User: The target is Flowering locus T.

Target sequence: MAGGRDRDPLVVGRVVGDVLDPFVRTTNIRVSYGARTVSNGCELKPSMVTHQPRVEVGGADMRTFYTLVMVDPDAPSPSDPNLREYLHWLVTDIPGTTGAAFGQEVMCYENPRPTMGIHRFVFVLFQQMGRQTVYAPGWRQNFNTRDFAELYNLGPPVAAVYFNCQREAGSGGRRMYPN

Starting binder: NDDREISDESLLRLVEAIQEMAEEAGLEPNGETNGLLREMVYAILESVRIRDIKAIVREYRRRVEEQARRHLSGEQREVLRRYFERLERILDEA

Structure prediction before any mutation:
Amino acid sequence: MAGGRDRDPLVVGRVVGDVLDPFVRTTNIRVSYGARTVSNGCELKPSMVTHQPRVEVGGADMRTFYTLVMVDPDAPSPSDPNLREYLHWLVTDIPGTTGAAFGQEVMCYENPRPTMGIHRFVFVLFQQMGRQTVYAPGWRQNFNTRDFAELYNLGPPVAAVYFNCQREAGSGGRRMYPN
Amino acid sequence: NDDREISDESLLRLVEAIQEMAEEAGLEPNGETNGLLREMVYAILESVRIRDIKAIVREYRRRVEEQARRHLSGEQREVLRRYFERLERILDEA
Repeated sequence: MAGGRDRDPLVVGRVVGDVLDPFVRTTNIRVSYGARTVSNGCELKPSMVTHQPRVEVGGADMRTFYTLVMVDPDAPSPSDPNLREYLHWLVTDIPGTTGAAFGQEVMCYENPRPTMGIHRFVFVLFQQMGRQTVYAPGWRQNFNTRDFAELYNLGPPVAAVYFNCQREAGSGGRRMYPN
Repeated sequence: NDDREISDESLLRLVEAIQEMAEEAGLEPNGETNGLLREMVYAILESVRIRDIKAIVREYRRRVEEQARRHLSGEQREVLRRYFERLERILDEA
């Protein structure tokens, strides 16, 4: 594995691998829940992420549009993620320099509610070739981010960030509490 | 001169002001008033001439103010009024 890429939090956290192919970050994304900004690998409690976050999209050209995807590759649990990926939010046609509030919400935000283990919640940003109509998937489970990007000609990701989340009553990523 | 093409600087100022308007008024991202602001941004971004952008801003101001009368507080409506006046100033100075 290459040195700089091997220390990349997206590689260490297996977001590259489980959700995405390797990519070059060309655009900034900032995801905030209240005063808390998401940094790769940070832990947020379910109570902190109940409502949709503020998402700010960088870029220099306001006439370039972006698609935001939020997925959980660890649903329903990281040891047996048979719903991978679970789609939590899908927003399209976001103008550069704006944010998710100025995009078209195709799948509404569903708050993280992990019941078993530590889940990654991944935001992926794609640059669109132009404005386009995206149809809502019929269901959230077994979403495939790579296939979605290919279907709509989104190319590689231009940014991504993720946080970790687990049930508030529990401890670390593998121990569950039915006694 | 309203037949001039809008500069990138003025366009950025317009879009930034529209975003600030939505934030300061506390608009729900998925609410109808924010939806009108989003549509206005799309229309502005598809336009080139200051005259056309002025017409877009006037049209959406009427629609936003109508929606706001039914659904928003007096404080929220005052925020919207101030920002629409700012948009008009940006366009007059462009």

Reply: All structures and binding effects here come from computation, not measurement.

User: Binder Tyr42 lies against target Phe65, Asp93, Pro95, Gln104 and Arg131, and hydrogen-bonds to the target backbone at Asp93 and Phe102. Should I expect p.Tyr42Trp to leave binding intact, or change it?

Reply: Expect a large change for the worse. The mutant cannot be placed reliably on the target. Tryptophan is bulkier and lacks the hydroxyl, so it probably cannot reproduce tyrosine's fit.

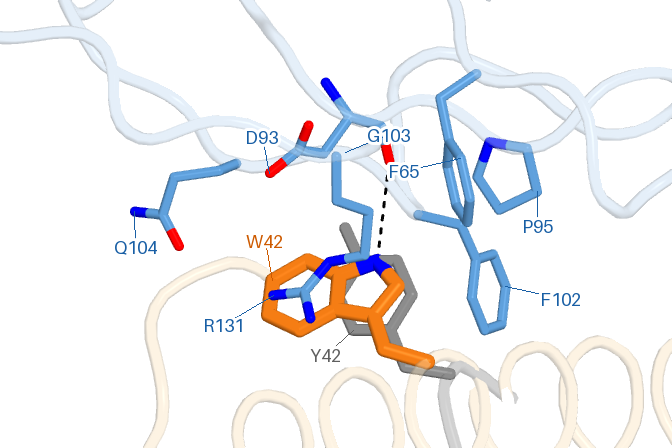
Binder p.Tyr42Trp, old side chain gray and new orange, with target residues including Phe65, Asp93 and Phe102 in blue. In every panel, a dashed line is a polar contact in that particular model; some don't hold up in repeat predictions, and the text doesn't count them.

User: Binder Leu12, in helix 1, touches target Met62. Gain, loss or no change from p.Leu12Lys?

Reply: A large predicted gain, making this mutant the incumbent. Lys12 still touches target Met62, so contacts alone don't explain it. Perhaps a flexible, unbranched chain fits better beside the methionine.

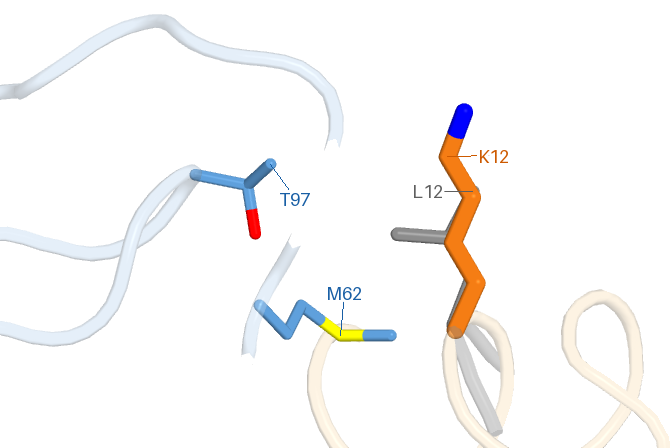
Binder p.Leu12Lys with target Met62 and Thr97.

User: Binder Ile18, in helix 1, rests on target Phe102. What's the likely effect of p.Ile18Val?

Reply: Likely a large loss in binding. Valine still reaches the ring, but binder Pro29 leaves target Ala101, binder Tyr42 loses a hydrogen bond to target Gln104, and binder Asn30 switches from target Gln52 to Glu105. The smaller side chain may let the interface shift.

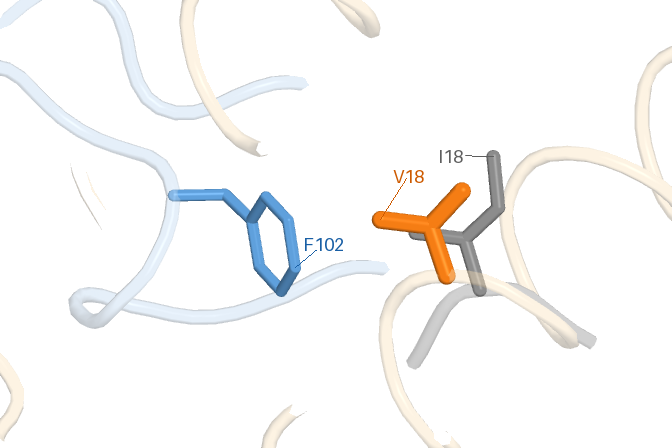
Binder p.Ile18Val with target Phe102.

User: Binder Leu11, in helix 1, contacts target Met62. Would binding be better or worse after p.Leu11Phe?

Reply: Much worse, by prediction, with no dependable bound arrangement. A rigid aromatic ring may be too large for this spot.

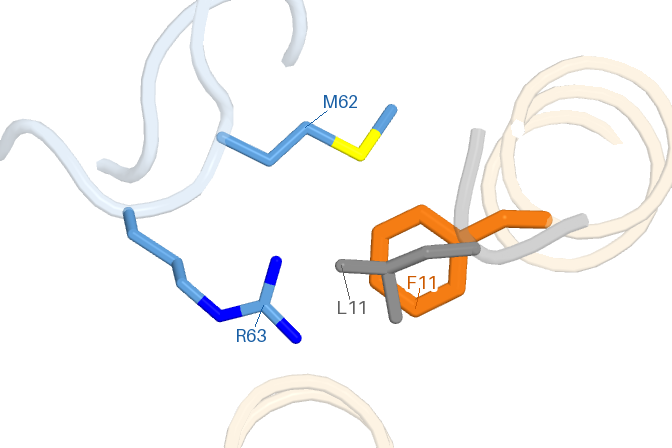
Binder p.Leu11Phe with target Met62 and Arg63.

User: Asn30, in a binder loop, hydrogen-bonds to target Gln52. Tell me whether p.Asn30Arg improves affinity.

Reply: No, predicted affinity drops sharply. Arginine instead forms a salt bridge with target Glu105, and binder Pro29 moves from target Ala101 to Gln52. The charge pair apparently cannot compensate for the altered loop contacts.

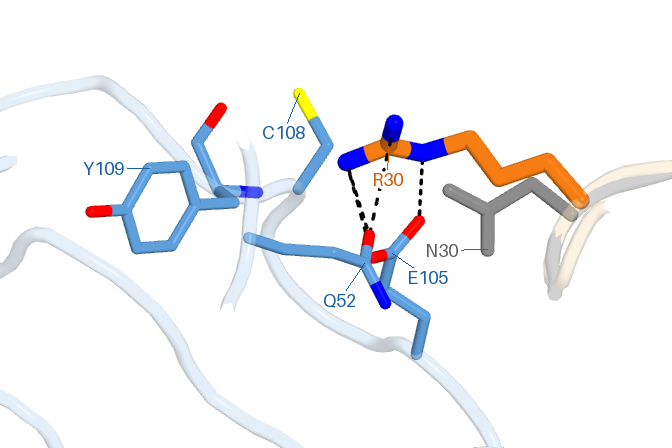
Binder p.Asn30Arg with target Gln52 and Glu105.

User: The incumbent's Lys12 lies along target Met62. Estimate whether p.Lys12Arg improves, impairs or maintains binding.

Reply: It likely impairs binding. Arginine only grazes target Met62, while binder Pro29 gains contact with target Gln52. Both side chains are positive, so shape may matter more than charge.

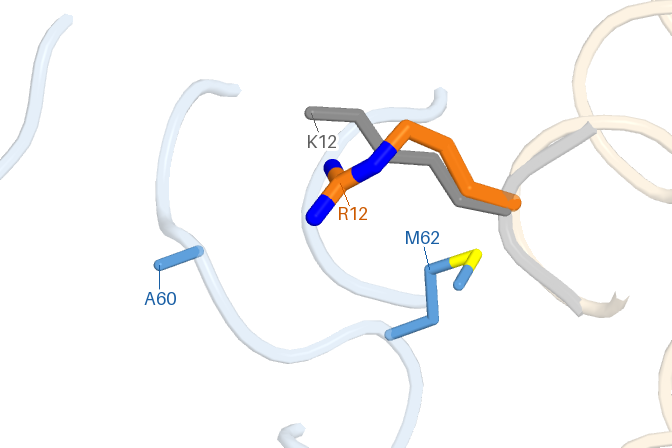
Binder p.Lys12Arg with target Ala60 and Met62.

User: Binder Glu23, in helix 1, forms a salt bridge with target Arg54. Should I expect p.Glu23Ser to preserve binding, or change it?

Reply: Expect it to become much worse. Serine, short and neutral, finds no lasting partner. Binder Pro29 leaves target Ala101, and binder Arg38 replaces Tyr42 in hydrogen-bonding to target Gln104. Losing the charge pair is a plausible cause.

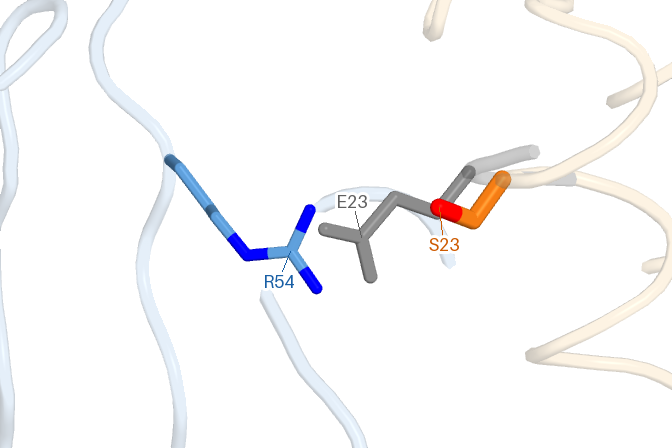
Binder p.Glu23Ser with target Arg54.

User: Binder Val41, in helix 2, sits against target Phe102. Gain, loss or no change from p.Val41Phe?

Reply: A large computed loss. The ring reaches target Pro95 as well as Phe102, but binder Pro29 and Arg38 lose their interactions with target Ala101, and binder Asn30 its bond to target Gln52. The bulk may push neighbouring contacts apart.

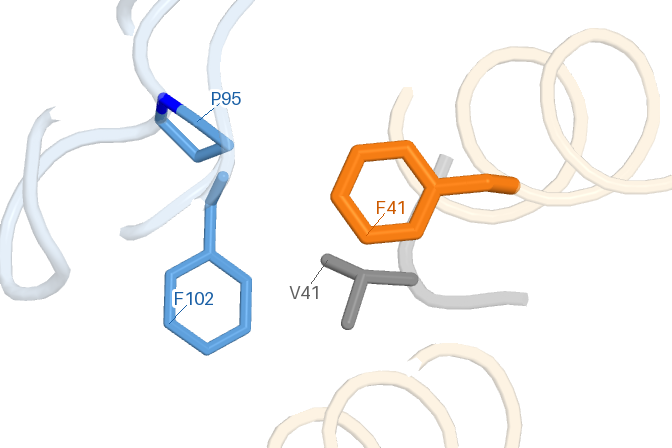
Binder p.Val41Phe with target Pro95 and Phe102.

User: The incumbent's Tyr42, in helix 2, hydrogen-bonds to target Gln104 and the backbone of Asp93 and Phe102. What's the likely effect of p.Tyr42Lys?

Reply: Likely a severe loss, and no trustworthy placement emerges. Lysine presumably cannot replace a flat ring that combines packing with a well-positioned hydroxyl.

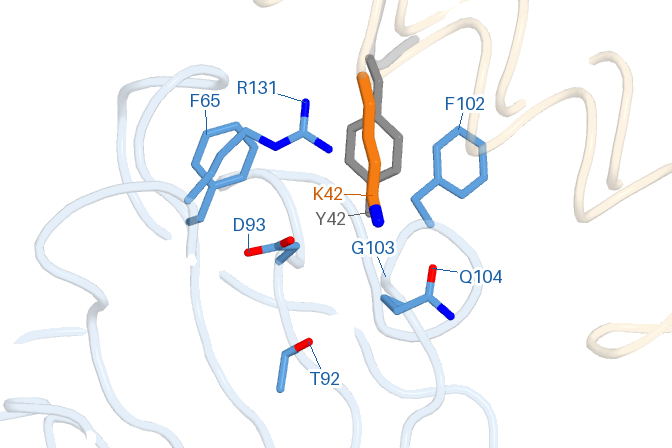
Binder p.Tyr42Lys with target residues including Phe65, Asp93 and Gln104.

User: In binder helix 2, Val41 contacts target Phe102 and Ile44 just brushes target Arg63. Would binding be better or worse after p.Val41Tyr/p.Ile44Asp?

Reply: Far worse, as modelled. Binder Tyr41 hydrogen-bonds to the target's Phe102 backbone, while binder Asp44 has no stable contact. Binder Val15 replaces Ile18 against target Phe102, and binder Gln19 and Asn30 lose target Thr98 and Gln52, respectively. Crowding at position 41 could contribute, but the two effects aren't separated.

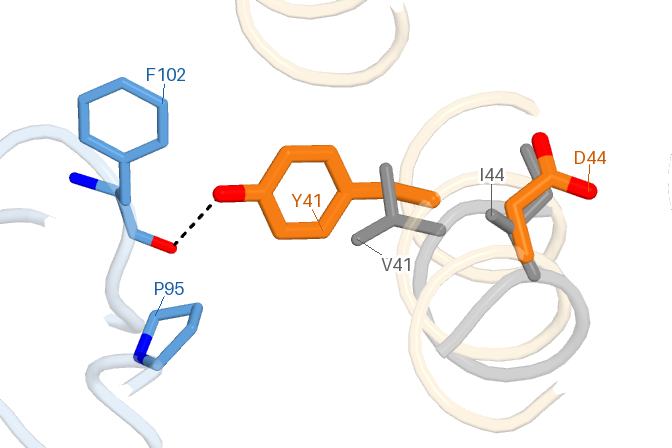
Binder p.Val41Tyr/p.Ile44Asp with target Pro95 and Phe102, the old binder overlaid on the new pose.

User: Binder Arg38, in helix 2, lies across target Phe102 and Gly103 and hydrogen-bonds to the target's Ala101 backbone. Does p.Arg38Gln improve affinity?

Reply: No, computed affinity falls steeply. Glutamine only skims target Phe102, Gly103 and Gln104. Binder Glu23, Pro29 and Asn30 also lose their links to target Arg54, Ala101 and Gln52, respectively. Arginine's reach and hydrogen-bond donors probably help anchor the binder here.

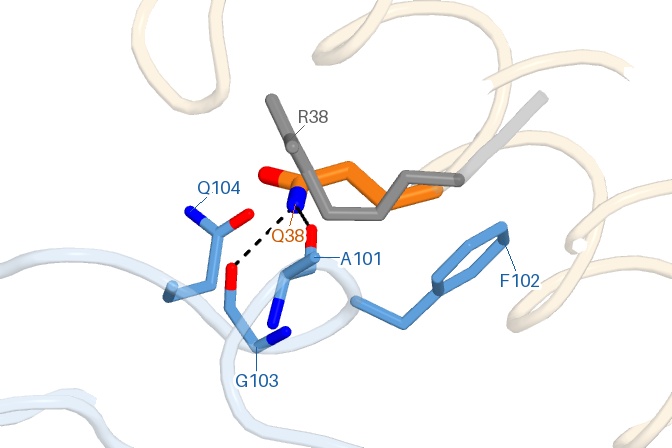
Binder p.Arg38Gln with target Ala101 through Gln104.

User: Binder Glu23 pairs with target Arg54, and binder Asn34, in helix 2, hydrogen-bonds to the target's Ala101 backbone. Estimate whether p.Glu23Asp/p.Asn34Met improves, impairs or maintains binding.

Reply: It likely improves binding, and both substitutions join Lys12 in the incumbent. Aspartate keeps the salt bridge, methionine settles against target Ala101 and Phe102, and binder Pro29 shifts from target Ala101 to Gln52. Extra nonpolar packing may help, though neither substitution can take sole credit.

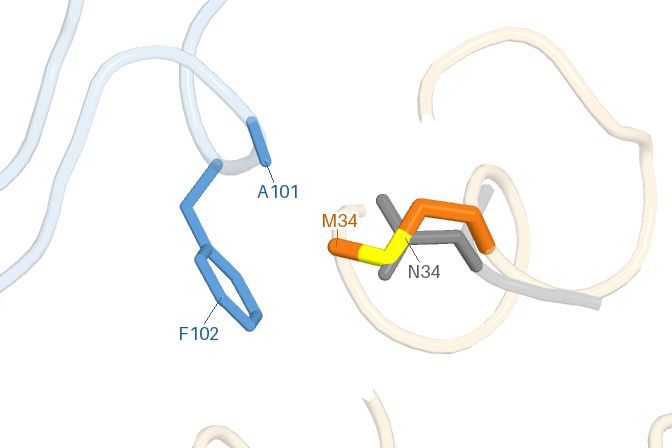
Binder p.Asn34Met with target Ala101 and Phe102.

User: Binder Arg38 now bonds to the target backbone at Ala101 and Gly103, and binder Tyr42 at Asp93, Phe102 and Gln104. Should I expect p.Arg38Glu/p.Tyr42Ile to leave binding intact, or change it?

Reply: Expect a large change for the worse. Glutamate touches only target Phe102, isoleucine only target Phe65 and Arg131, and binder Leu45 loses target Phe65. Neither new side chain can donate those hydrogen bonds, which probably hurts, though each one's share is unknown.

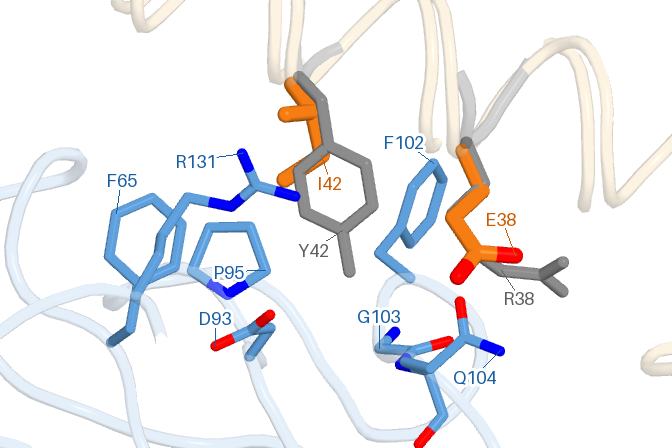
Binder p.Arg38Glu/p.Tyr42Ile with target residues including Phe65, Phe102 and Arg131.

User: Binder Lys12 rests against target Met62. Gain, loss or no change from p.Lys12Met?

Reply: No real change is predicted, so the incumbent stays. Methionine keeps that contact, suggesting that a flexible chain suffices without a positive charge.

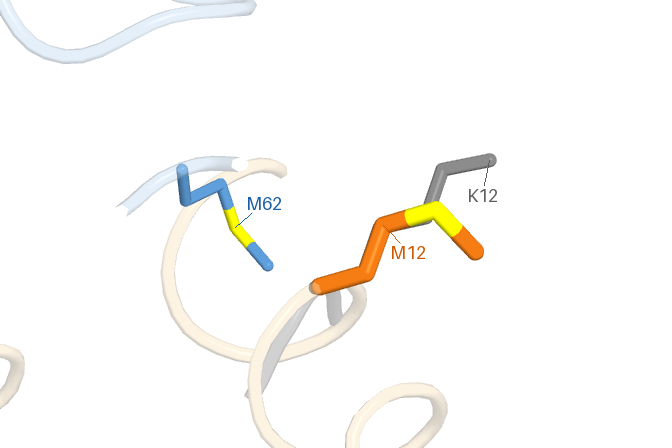
Binder p.Lys12Met with target Met62.

User: Binder Tyr42 makes its hydrogen bonds while nestled against target Phe65, Pro95 and Arg131. What's the likely effect of p.Tyr42Lys on the present incumbent?

Reply: Likely a loss in binding. Lysine hardly reaches target Arg131, binder Arg38 loses its bond to target Gly103, and binder Leu45 leaves target Phe65. The drop is milder than before, perhaps because this incumbent holds better elsewhere.

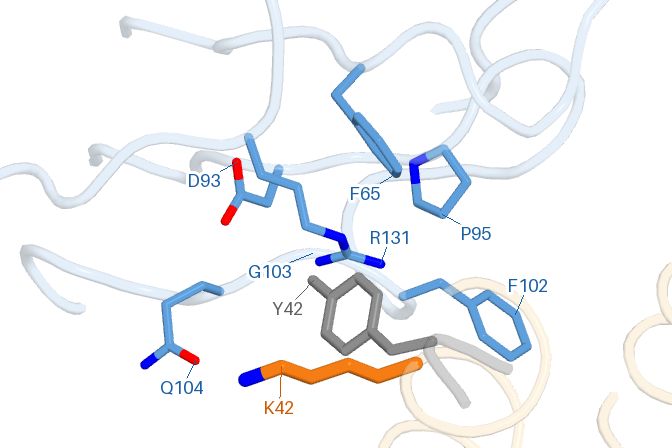
Binder p.Tyr42Lys with target residues including Phe65, Pro95 and Arg131.

User: Binder Lys12 touches target Met62, and binder Asp23 pairs with target Arg54. Would binding be better or worse after p.Lys12Gln/p.Asp23Glu?

Reply: Neither, it is predicted to be similar, and the incumbent stays. Both interactions persist. Either acid seems to serve at binder position 23, hinting that Met34 drives the earlier gain, although the accompanying glutamine leaves that unproven.

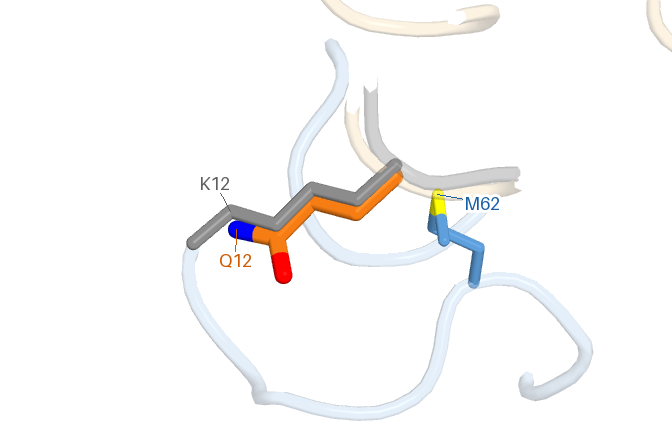
Binder p.Lys12Gln with target Met62.

User: Which design is best overall?

Reply: The mutant p.Leu12Lys/p.Glu23Asp/p.Asn34Met, which is predicted to bind far better than the start and has a confidently modelled interface.

Its sequence: NDDREISDESLKRLVEAIQEMADEAGLEPNGETMGLLREMVYAILESVRIRDIKAIVREYRRRVEEQARRHLSGEQREVLRRYFERLERILDEA

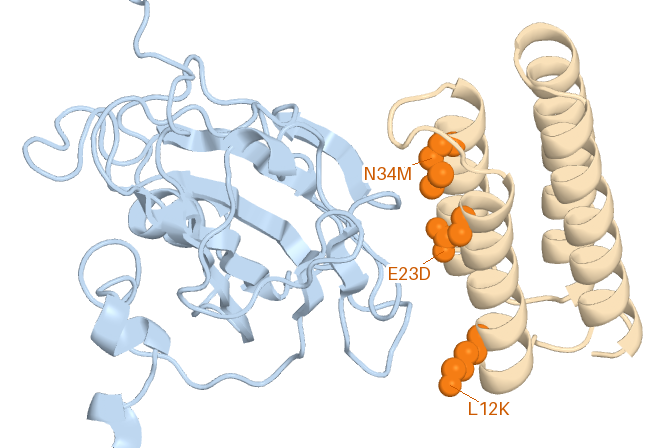
The whole complex, target pale blue and binder pale orange, with the substituted Lys12, Asp23 and Met34 side chains as orange spheres.

User: What does this target want from a binder?

Reply: The predictions favor Tyr42 and Arg38 on binder helix 2, combining packing with hydrogen bonds to the target backbone. They favor surrounding target Phe102 with the binder's nonpolar Ile18, Val41 and probably Met34. Binder position 23 suits an acid facing target Arg54, and position 30 asparagine facing target Gln52. Beside target Met62, they favor binder Leu11 and a slender, flexible chain at position 12: lysine, methionine or apparently glutamine.

Binder Val15, Gln19, Leu45, Glu46 and Ser47 also make contacts, but their alternatives are untested.

On the binder, the predictions argue against replacing Tyr42 or Arg38, shortening Ile18, removing the acid at 23, placing aromatic rings at 11 or 41, leaving leucine at 12, or putting arginine at 12 or 30.